Exploring substitutions in a minibinder against RecX

The target is the regulatory protein RecX, from Actinomycetota.

Target sequence: MIPERTAEDEAQKAAMERAGRLLAARPRTESELRRRLSAAGLETGVVDDALGRLTQLGLVDDGAFARQWVEERSRKPGKSSRALRAELRSKGVDGDVVEEAVEACRDGDERRAEEAAARWVRRVSGLPVAAQAQKIVAMLVRRGFDTEVARSATRAVLPPEGWE

Starting binder sequence: QERDEARERAMQRIEEIREILKIFIRAAASSPSGNRSGSRNLQRLIFRLLKEYFKYFKAYFRQ

The predicted pose of the binder on its target:
Amino acid sequence: MIPERTAEDEAQKAAMERAGRLLAARPRTESELRRRLSAAGLETGVVDDALGRLTQLGLVDDGAFARQWVEERSRKPGKSSRALRAELRSKGVDGDVVEEAVEACRDGDERRAEEAAARWVRRVSGLPVAAQAQKIVAMLVRRGFDTEVARSATRAVLPPEGWE
Amino acid sequence: QERDEARERAMQRIEEIREILKIFIRAAASSPSGNRSGSRNLQRLIFRLLKEYFKYFKAYFRQ
Repeated sequence: MIPERTAEDEAQKAAMERAGRLLAARPRTESELRRRLSAAGLETGVVDDALGRLTQLGLVDDGAFARQWVEERSRKPGKSSRALRAELRSKGVDGDVVEEAVEACRDGDERRAEEAAARWVRRVSGLPVAAQAQKIVAMLVRRGFDTEVARSATRAVLPPEGWE
Repeated sequence: QERDEARERAMQRIEEIREILKIFIRAAASSPSGNRSGSRNLQRLIFRLLKEYFKYFKAYFRQ
């Protein structure tokens, strides 16, 4: 085609427009955007260029996606780190990026566990402190908190046994 | 000269950001009003783009 540059310009605009619509609807990983743009018939070079531009501007960022994913789904007790990792991997997020996001939200897990523990203290307040601790830890573990996080949160909301 | 090249790069970035902003603004205009999560995400993206635009706009016009 004589105006090859014009056809490439139109393909680039189409890629950016489709990517923009996808991003406007909800957060997307690079993998999902690549798949969706390729499925729309856009050539690999066009897709690579569009994703590169979007990444450079910070509009495509799998680290940010993973952190937001973990934060939003950690607001309710019961979603385990194992489940969150599996979800992010199914979204095409690289394993190293997944682990960084889960670690970055660790303080949030401790806070949420303490909030849940505090609510449960009232429900078991008629028991000896050791029995209260056992029940609270068991409930937190059932909801998907790591055992060490659950034990730490329980210690934070109950008095130490035998303390002066 | 290096200043002339820097101005050209800044202008190219401004134009690129402007085109992407048009895409997001059109998407915001056609989005269903009931999608609060998508609306907040779009606002975040627009804000980030405006921050980048401002950065390059300021760099271009400091000369």

The structures and changes in binding described here are all computed predictions, with no measurements behind them.

What happens when the binder takes F24Y and L49Y together? F24, in its first helix, rests against the target's G20, L23 and L59, and L49, in its second, also meets L59. The candidate is predicted to bind far more weakly, so the starting design remains the parent sequence. No reliable bound arrangement emerges. Two larger, more polar side chains may crowd this hydrophobic patch, though neither can be blamed individually.

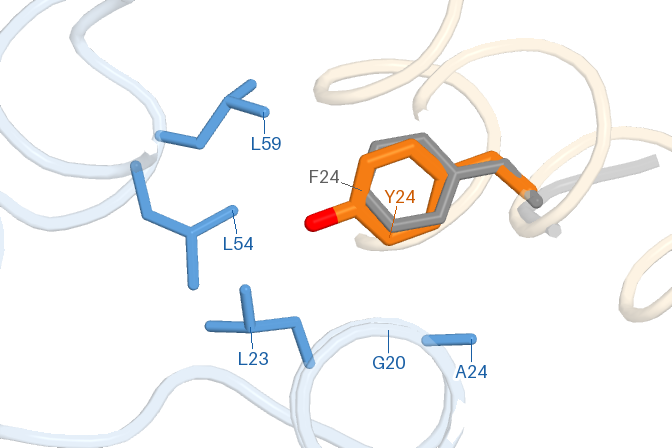
F24Y overlaid on the earlier design's pose near target G20, L23, A24 and L59, with the old side chain gray, the new one orange and target residues blue. Throughout, dashed lines are the polar contacts of just the one model drawn; a bond that most other predictions lack is treated as absent in the text.

What does N41Y do? The binder's N41, in the second helix, hydrogen bonds to the backbone of target L23 and touches P27. Computed binding goes up sharply, and this candidate becomes the parent sequence. Y41 keeps the bond to L23, adds one to the backbone of R26, and lies against L23, R26 and P27. Tyrosine probably suits this spot, where a target helix gives way to a loop, because it offers both a broad ring for packing and a hydroxyl for exposed backbone.

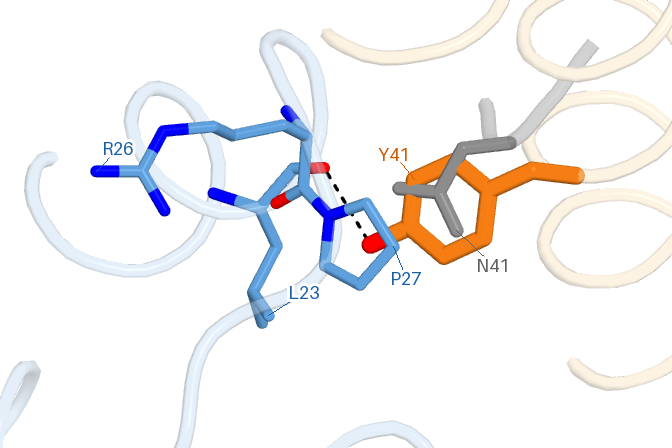
N41Y beside target L23, R26 and P27.

How do G38Y and R48K fare on the same helix? The binder's G38 has no lasting contact with the target, while R48 leans on target L57 and G58. Predicted affinity rises, and both substitutions are carried forward. Y38 hydrogen bonds to the backbone of target A24, and K48 to that of G58. Either bond could explain the gain, and neither substitution is tested alone.

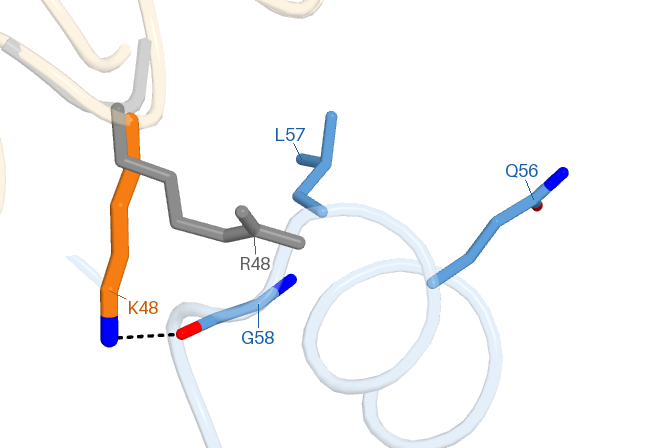
R48K beside target Q56, L57 and G58.

Does Q12Y make a difference? The binder's Q12 sits in the first helix without steadily touching the target. Computed binding is essentially unchanged, and the parent sequence stays. The tyrosine only grazes the target's D9, Q12 and K13, probably burying too little surface to matter.

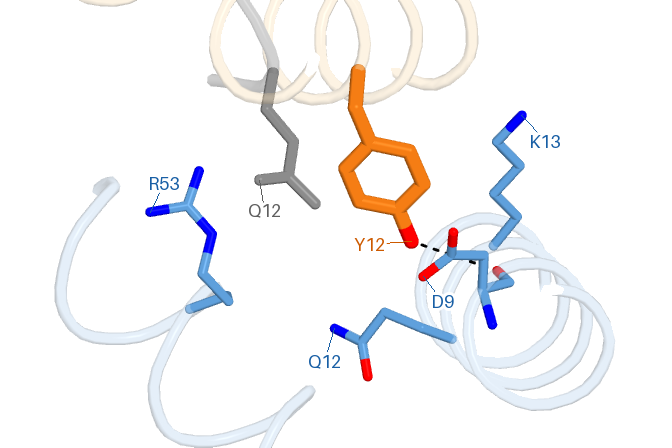
Binder Q12Y near target D9, Q12, K13 and R53.

What about R13Q with Y41Q? The binder's R13 lies near another positive charge, target R53, while Y41 engages L23, R26 and P27. Predicted affinity falls steeply, and the pair is dropped. Q13 just brushes R53. Q41 still touches P27 but loses the backbone hydrogen bonds and the packing against L23 and R26. Those losses are the likelier cause, although the two substitutions are not separated.

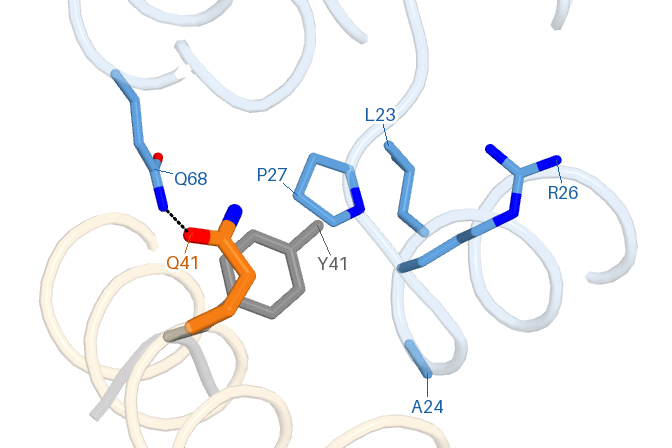
Y41Q among target L23, A24, R26 and P27.

How does the binder respond to E16L and L45V? Its E16, in the first helix, forms a salt bridge with target R53 and touches M16, while L45, in the second, rests on L59. This candidate is predicted to bind more weakly and is set aside. L16 meets M16 and R53 but cannot pair charges, and the shorter V45 scarcely reaches L59. The binder's F24 also loses contact with G20 and L59, and Y41 loses its bond to R26. Both the missing salt bridge and the looser packing may contribute.

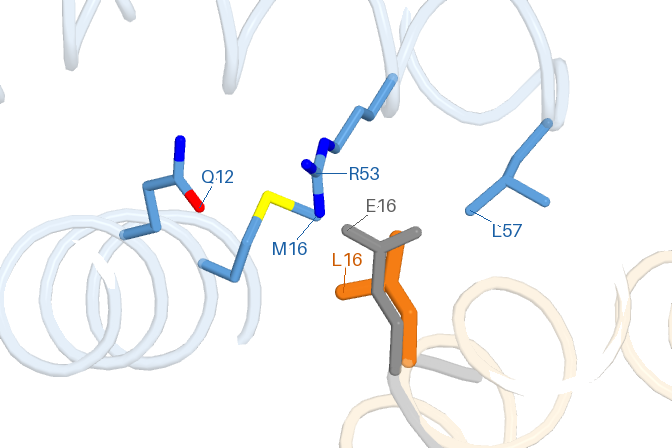
E16L near target M16, R53 and L57.

What comes of combining E16R with R44N? The binder's E16 pairs with target R53 and contacts M16, whereas R44, in the second helix, only skims Q68. Computed binding goes down, so the parent sequence is kept. R16 puts a positive charge against R53, and N44 makes no lasting contact. Trading attraction for repulsion is a plausible cause, and losing the salt bridge is common to both substitutions at position 16, though each comes with a second change.

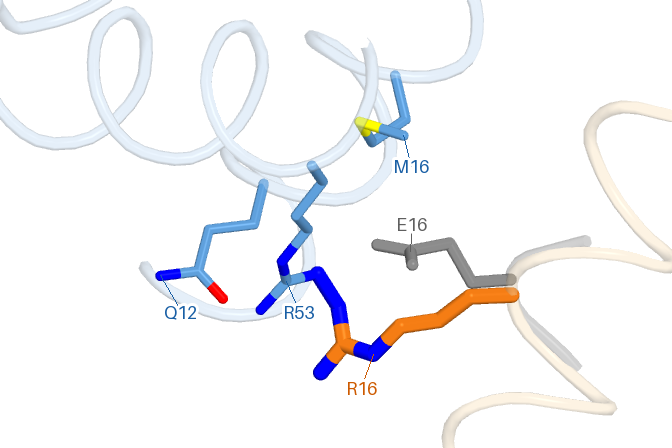
E16R near target M16 and R53.

Does S37K alter the picture? The binder's S37, early in the second helix, has no steady partner on the target. Predicted affinity holds level, and the substitution is not kept. The lysine makes only glancing contact with target E72, apparently too little for the opposite charges to count.

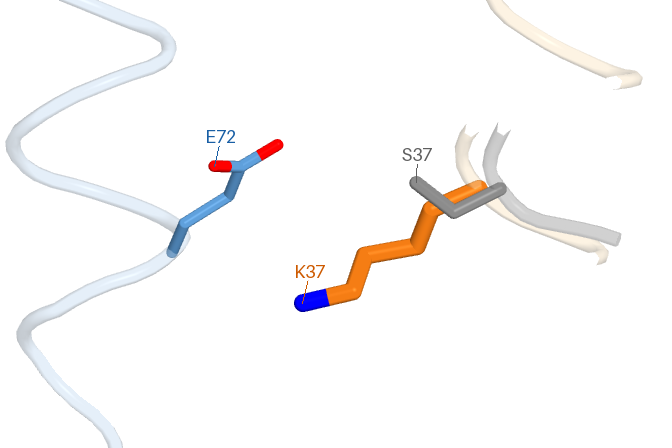
S37K near target E72.

What follows from A10L and I20L in the first helix? The binder's A10 makes no regular contact with the target, and I20 lies against M16. The candidate is predicted to bind more tightly and becomes the parent sequence. L10 still has no steady partner and L20 still meets M16, so the contacts do not explain the gain. Leucine favors helices more than isoleucine does and might fit better at position 20, but the credit cannot be divided.

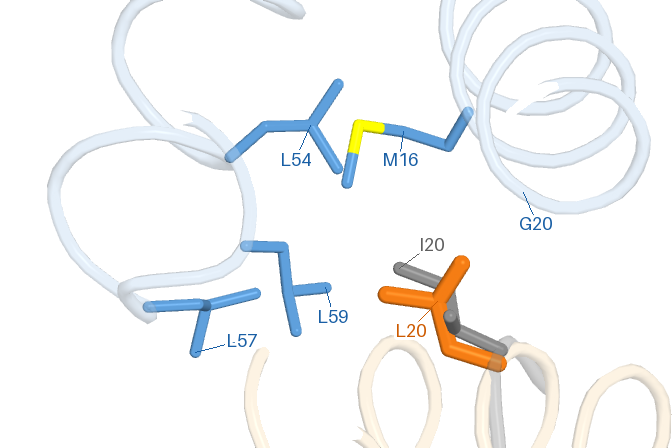
I20L near target M16, G20, L54, L57 and L59.

How do R13A and E52Q compare with this parent sequence? The binder's R13 presses against target R53 despite their like charges, and E52, in the second helix, touches L57. Computed binding stays about the same, and neither substitution is retained. A13 gives up its contact, while Q52 still meets L57. Lost packing may offset relieved repulsion at position 13, and a charge seems unnecessary at 52.

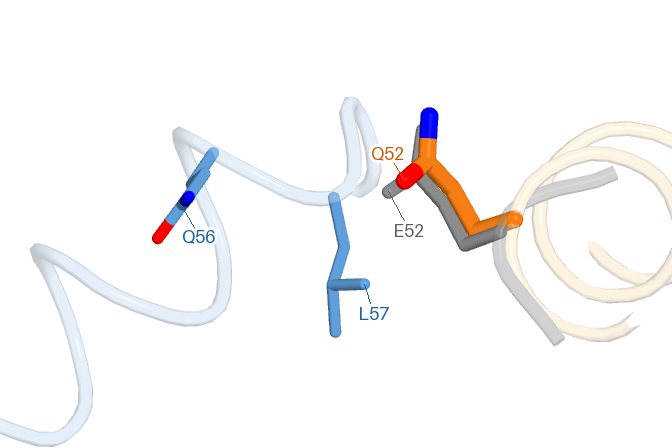
E52Q beside target Q56 and L57.

What is the effect of F57A and K58R? Both binder residues lie late in the second helix, with no steady target contact. Predicted affinity shows no real change, so the parent sequence stands. The replacements also stay clear of the target, which probably explains why even removing an aromatic ring is tolerated.

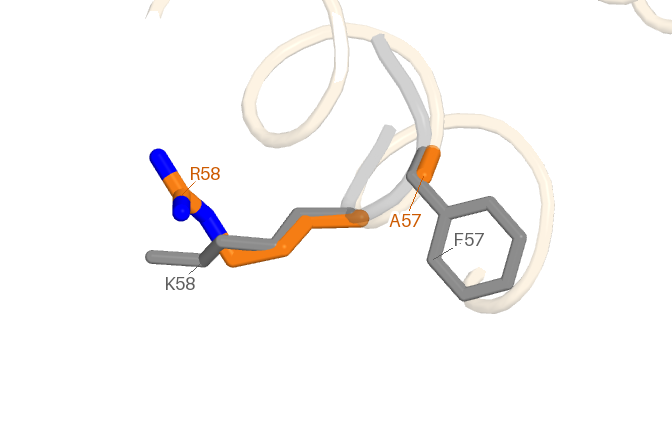
F57A and K58R, with no target residue close enough to draw.

How does E52I play out? The binder's E52 rests against the hydrophobic target residue L57. The candidate is predicted to bind about as tightly as before and is not adopted. Isoleucine keeps the same contact. With glutamate, glutamine and isoleucine all serving, this position appears fairly indifferent to polarity.

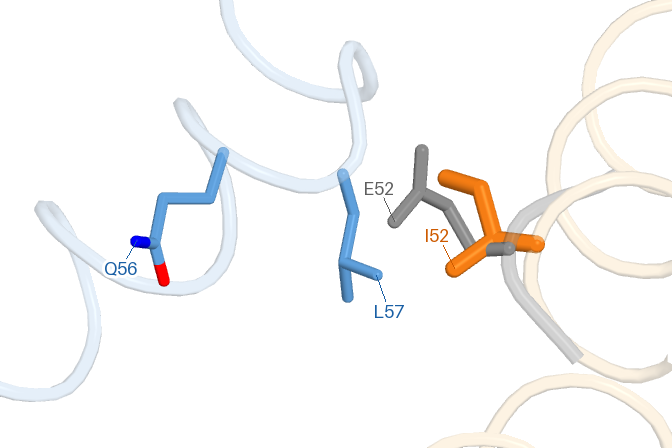
E52I beside target Q56 and L57.

What if M11I accompanies S37K? Neither M11, in the binder's first helix, nor S37 has a lasting target contact. Computed binding remains level, and the parent sequence is unchanged. I11 stays out of the interface, while K37 now forms a salt bridge with target E72. Water competes well for exposed charges, which may be why this peripheral pair adds no evident benefit.

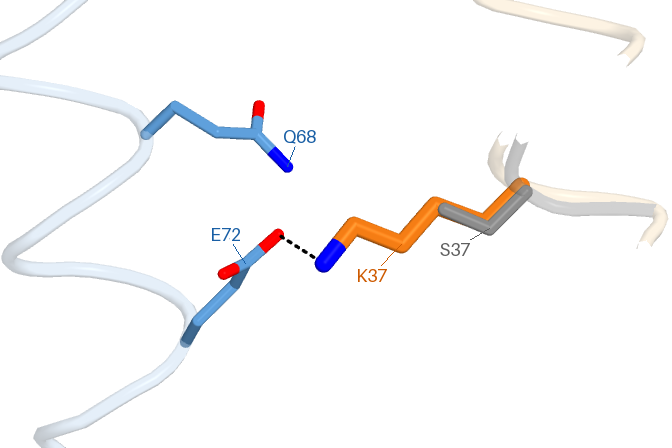
S37K near target Q68 and E72.

Do Q12Y and E15Q matter as a pair? The binder's Q12 and E15, both in the first helix, lack steady target contacts. Predicted affinity is much the same, and both substitutions are left behind. Y12 brushes the target's D9, Q12 and R53, and Q15 finds no partner, suggesting that both lie outside the main interface.

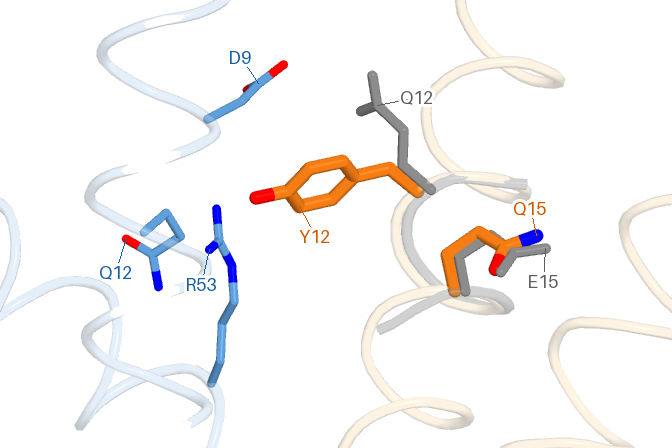
Binder Q12Y and E15Q near target D9, Q12 and R53.

And Q12Y alone, now that the parent sequence carries L10 and L20? The binder's Q12 still has no regular partner. Computed binding shows no clear shift, and glutamine stays. This time the ring settles against target D9, but a small polar side chain probably offers it little hydrophobic surface.

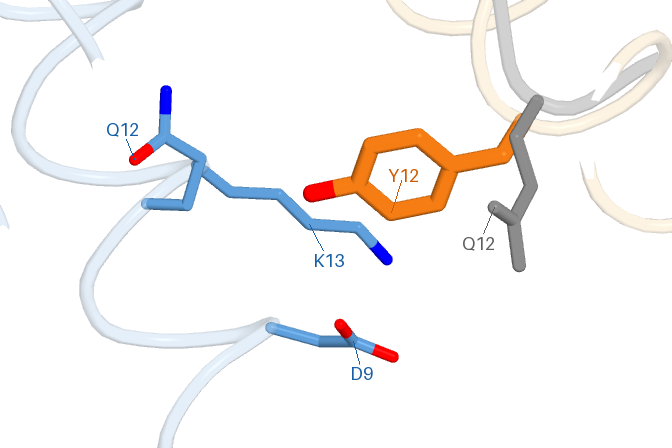
Binder Q12Y near target D9, Q12 and K13.

What do R13E and S33K bring? The binder's R13 lies against the like-charged target R53, while S33, in the loop between the helices, has no steady contact. Predicted affinity is about level, and the pair is not carried forward. E13 only grazes R53 without forming a salt bridge, and K33 stays free. The binder's Y56 gains a hydrogen bond to target Q56, to no apparent advantage. An opposite charge nearby seems insufficient without close pairing.

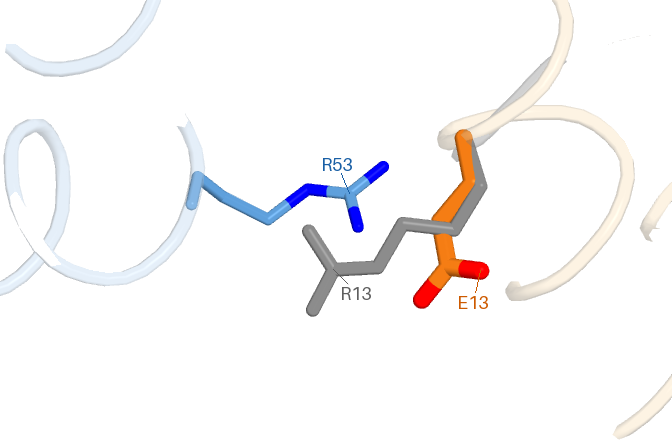
R13E near target R53.

What does E15Q do by itself? The binder's E15 does not steadily touch the target. The candidate is predicted to bind much like the parent sequence, which remains in place. Q15 makes no contact either, so the charge here is probably unimportant to the interface.

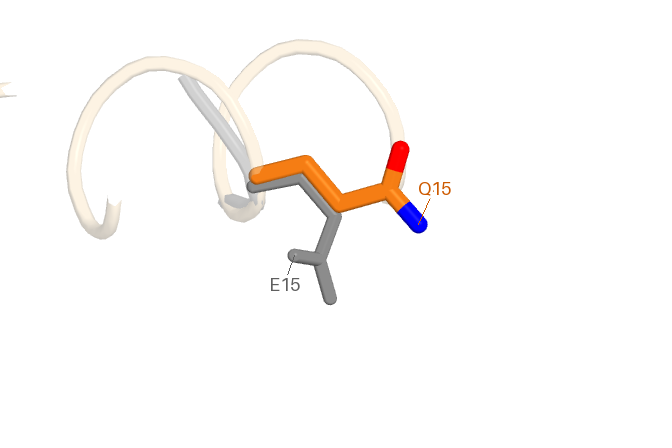
E15Q, with no target residue close enough to draw.

What happens with F24Y and Y41F, which add a hydroxyl to one ring and remove it from another? The binder's F24 nestles against target G20, L23, A24 and L59, while Y41 hydrogen bonds to the backbone of L23 and R26 and contacts both, along with P27. Computed binding goes down sharply, and the pair is discarded. Both rings keep their packing partners, and Y24 gains a bond to the backbone of G20, but F41 loses its hydrogen bonds. That loss may be costly, as may burying a hydroxyl at position 24. Both candidates with F24Y fare poorly, but neither isolates it.

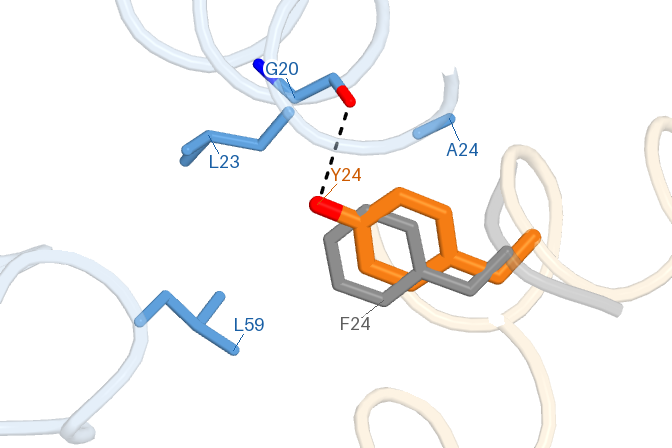
F24Y among target G20, L23, A24 and L59.

The best design overall carries A10L, I20L, G38Y, N41Y and R48K. It is predicted to bind far more tightly than the starting design, and its interface is modelled with confidence.

Final binder sequence: QERDEARERLMQRIEEIRELLKIFIRAAASSPSGNRSYSRYLQRLIFKLLKEYFKYFKAYFRQ

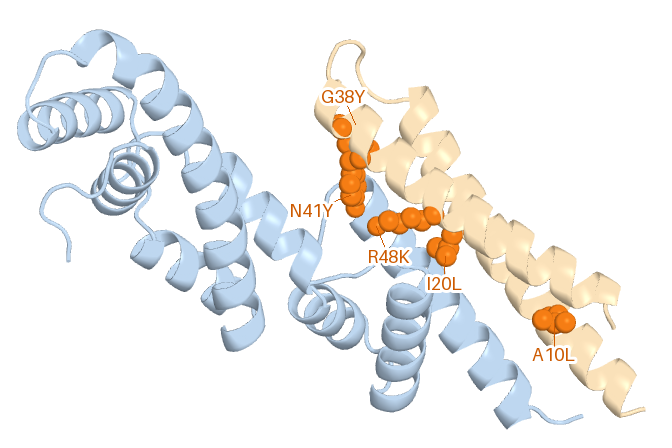
The final complex, with the target pale blue, the binder pale orange and side chains that differ from the start shown as orange spheres.

Against RecX, the predictions favor a hydrophobic center bordered by hydrogen bonds to the target's backbone. The binder's I17, L20, I23, F24, L42, L45 and L49 cover a surface that includes target M16, G20, L23, A24, L57 and L59, though I17, I23 and L42 are never varied. Tyrosine at binder position 41 has the clearest support, combining ring packing with backbone bonds at the start of the target's loop. Y38 and K48, supported as a pair, add bonds to target A24 and G58, and L10 and L20 are likewise favored together. An acidic side chain at binder position 16 appears to suit target R53.

The predictions argue against losing Y41's hydrogen bonds, breaking the E16 salt bridge, shortening L45 or placing tyrosine at 24 or 49, although each warning comes from paired substitutions. Binder positions 11, 12, 13, 15, 33, 37, 52, 57 and 58 tolerate change, but the substitutions tried there bring no predicted gain.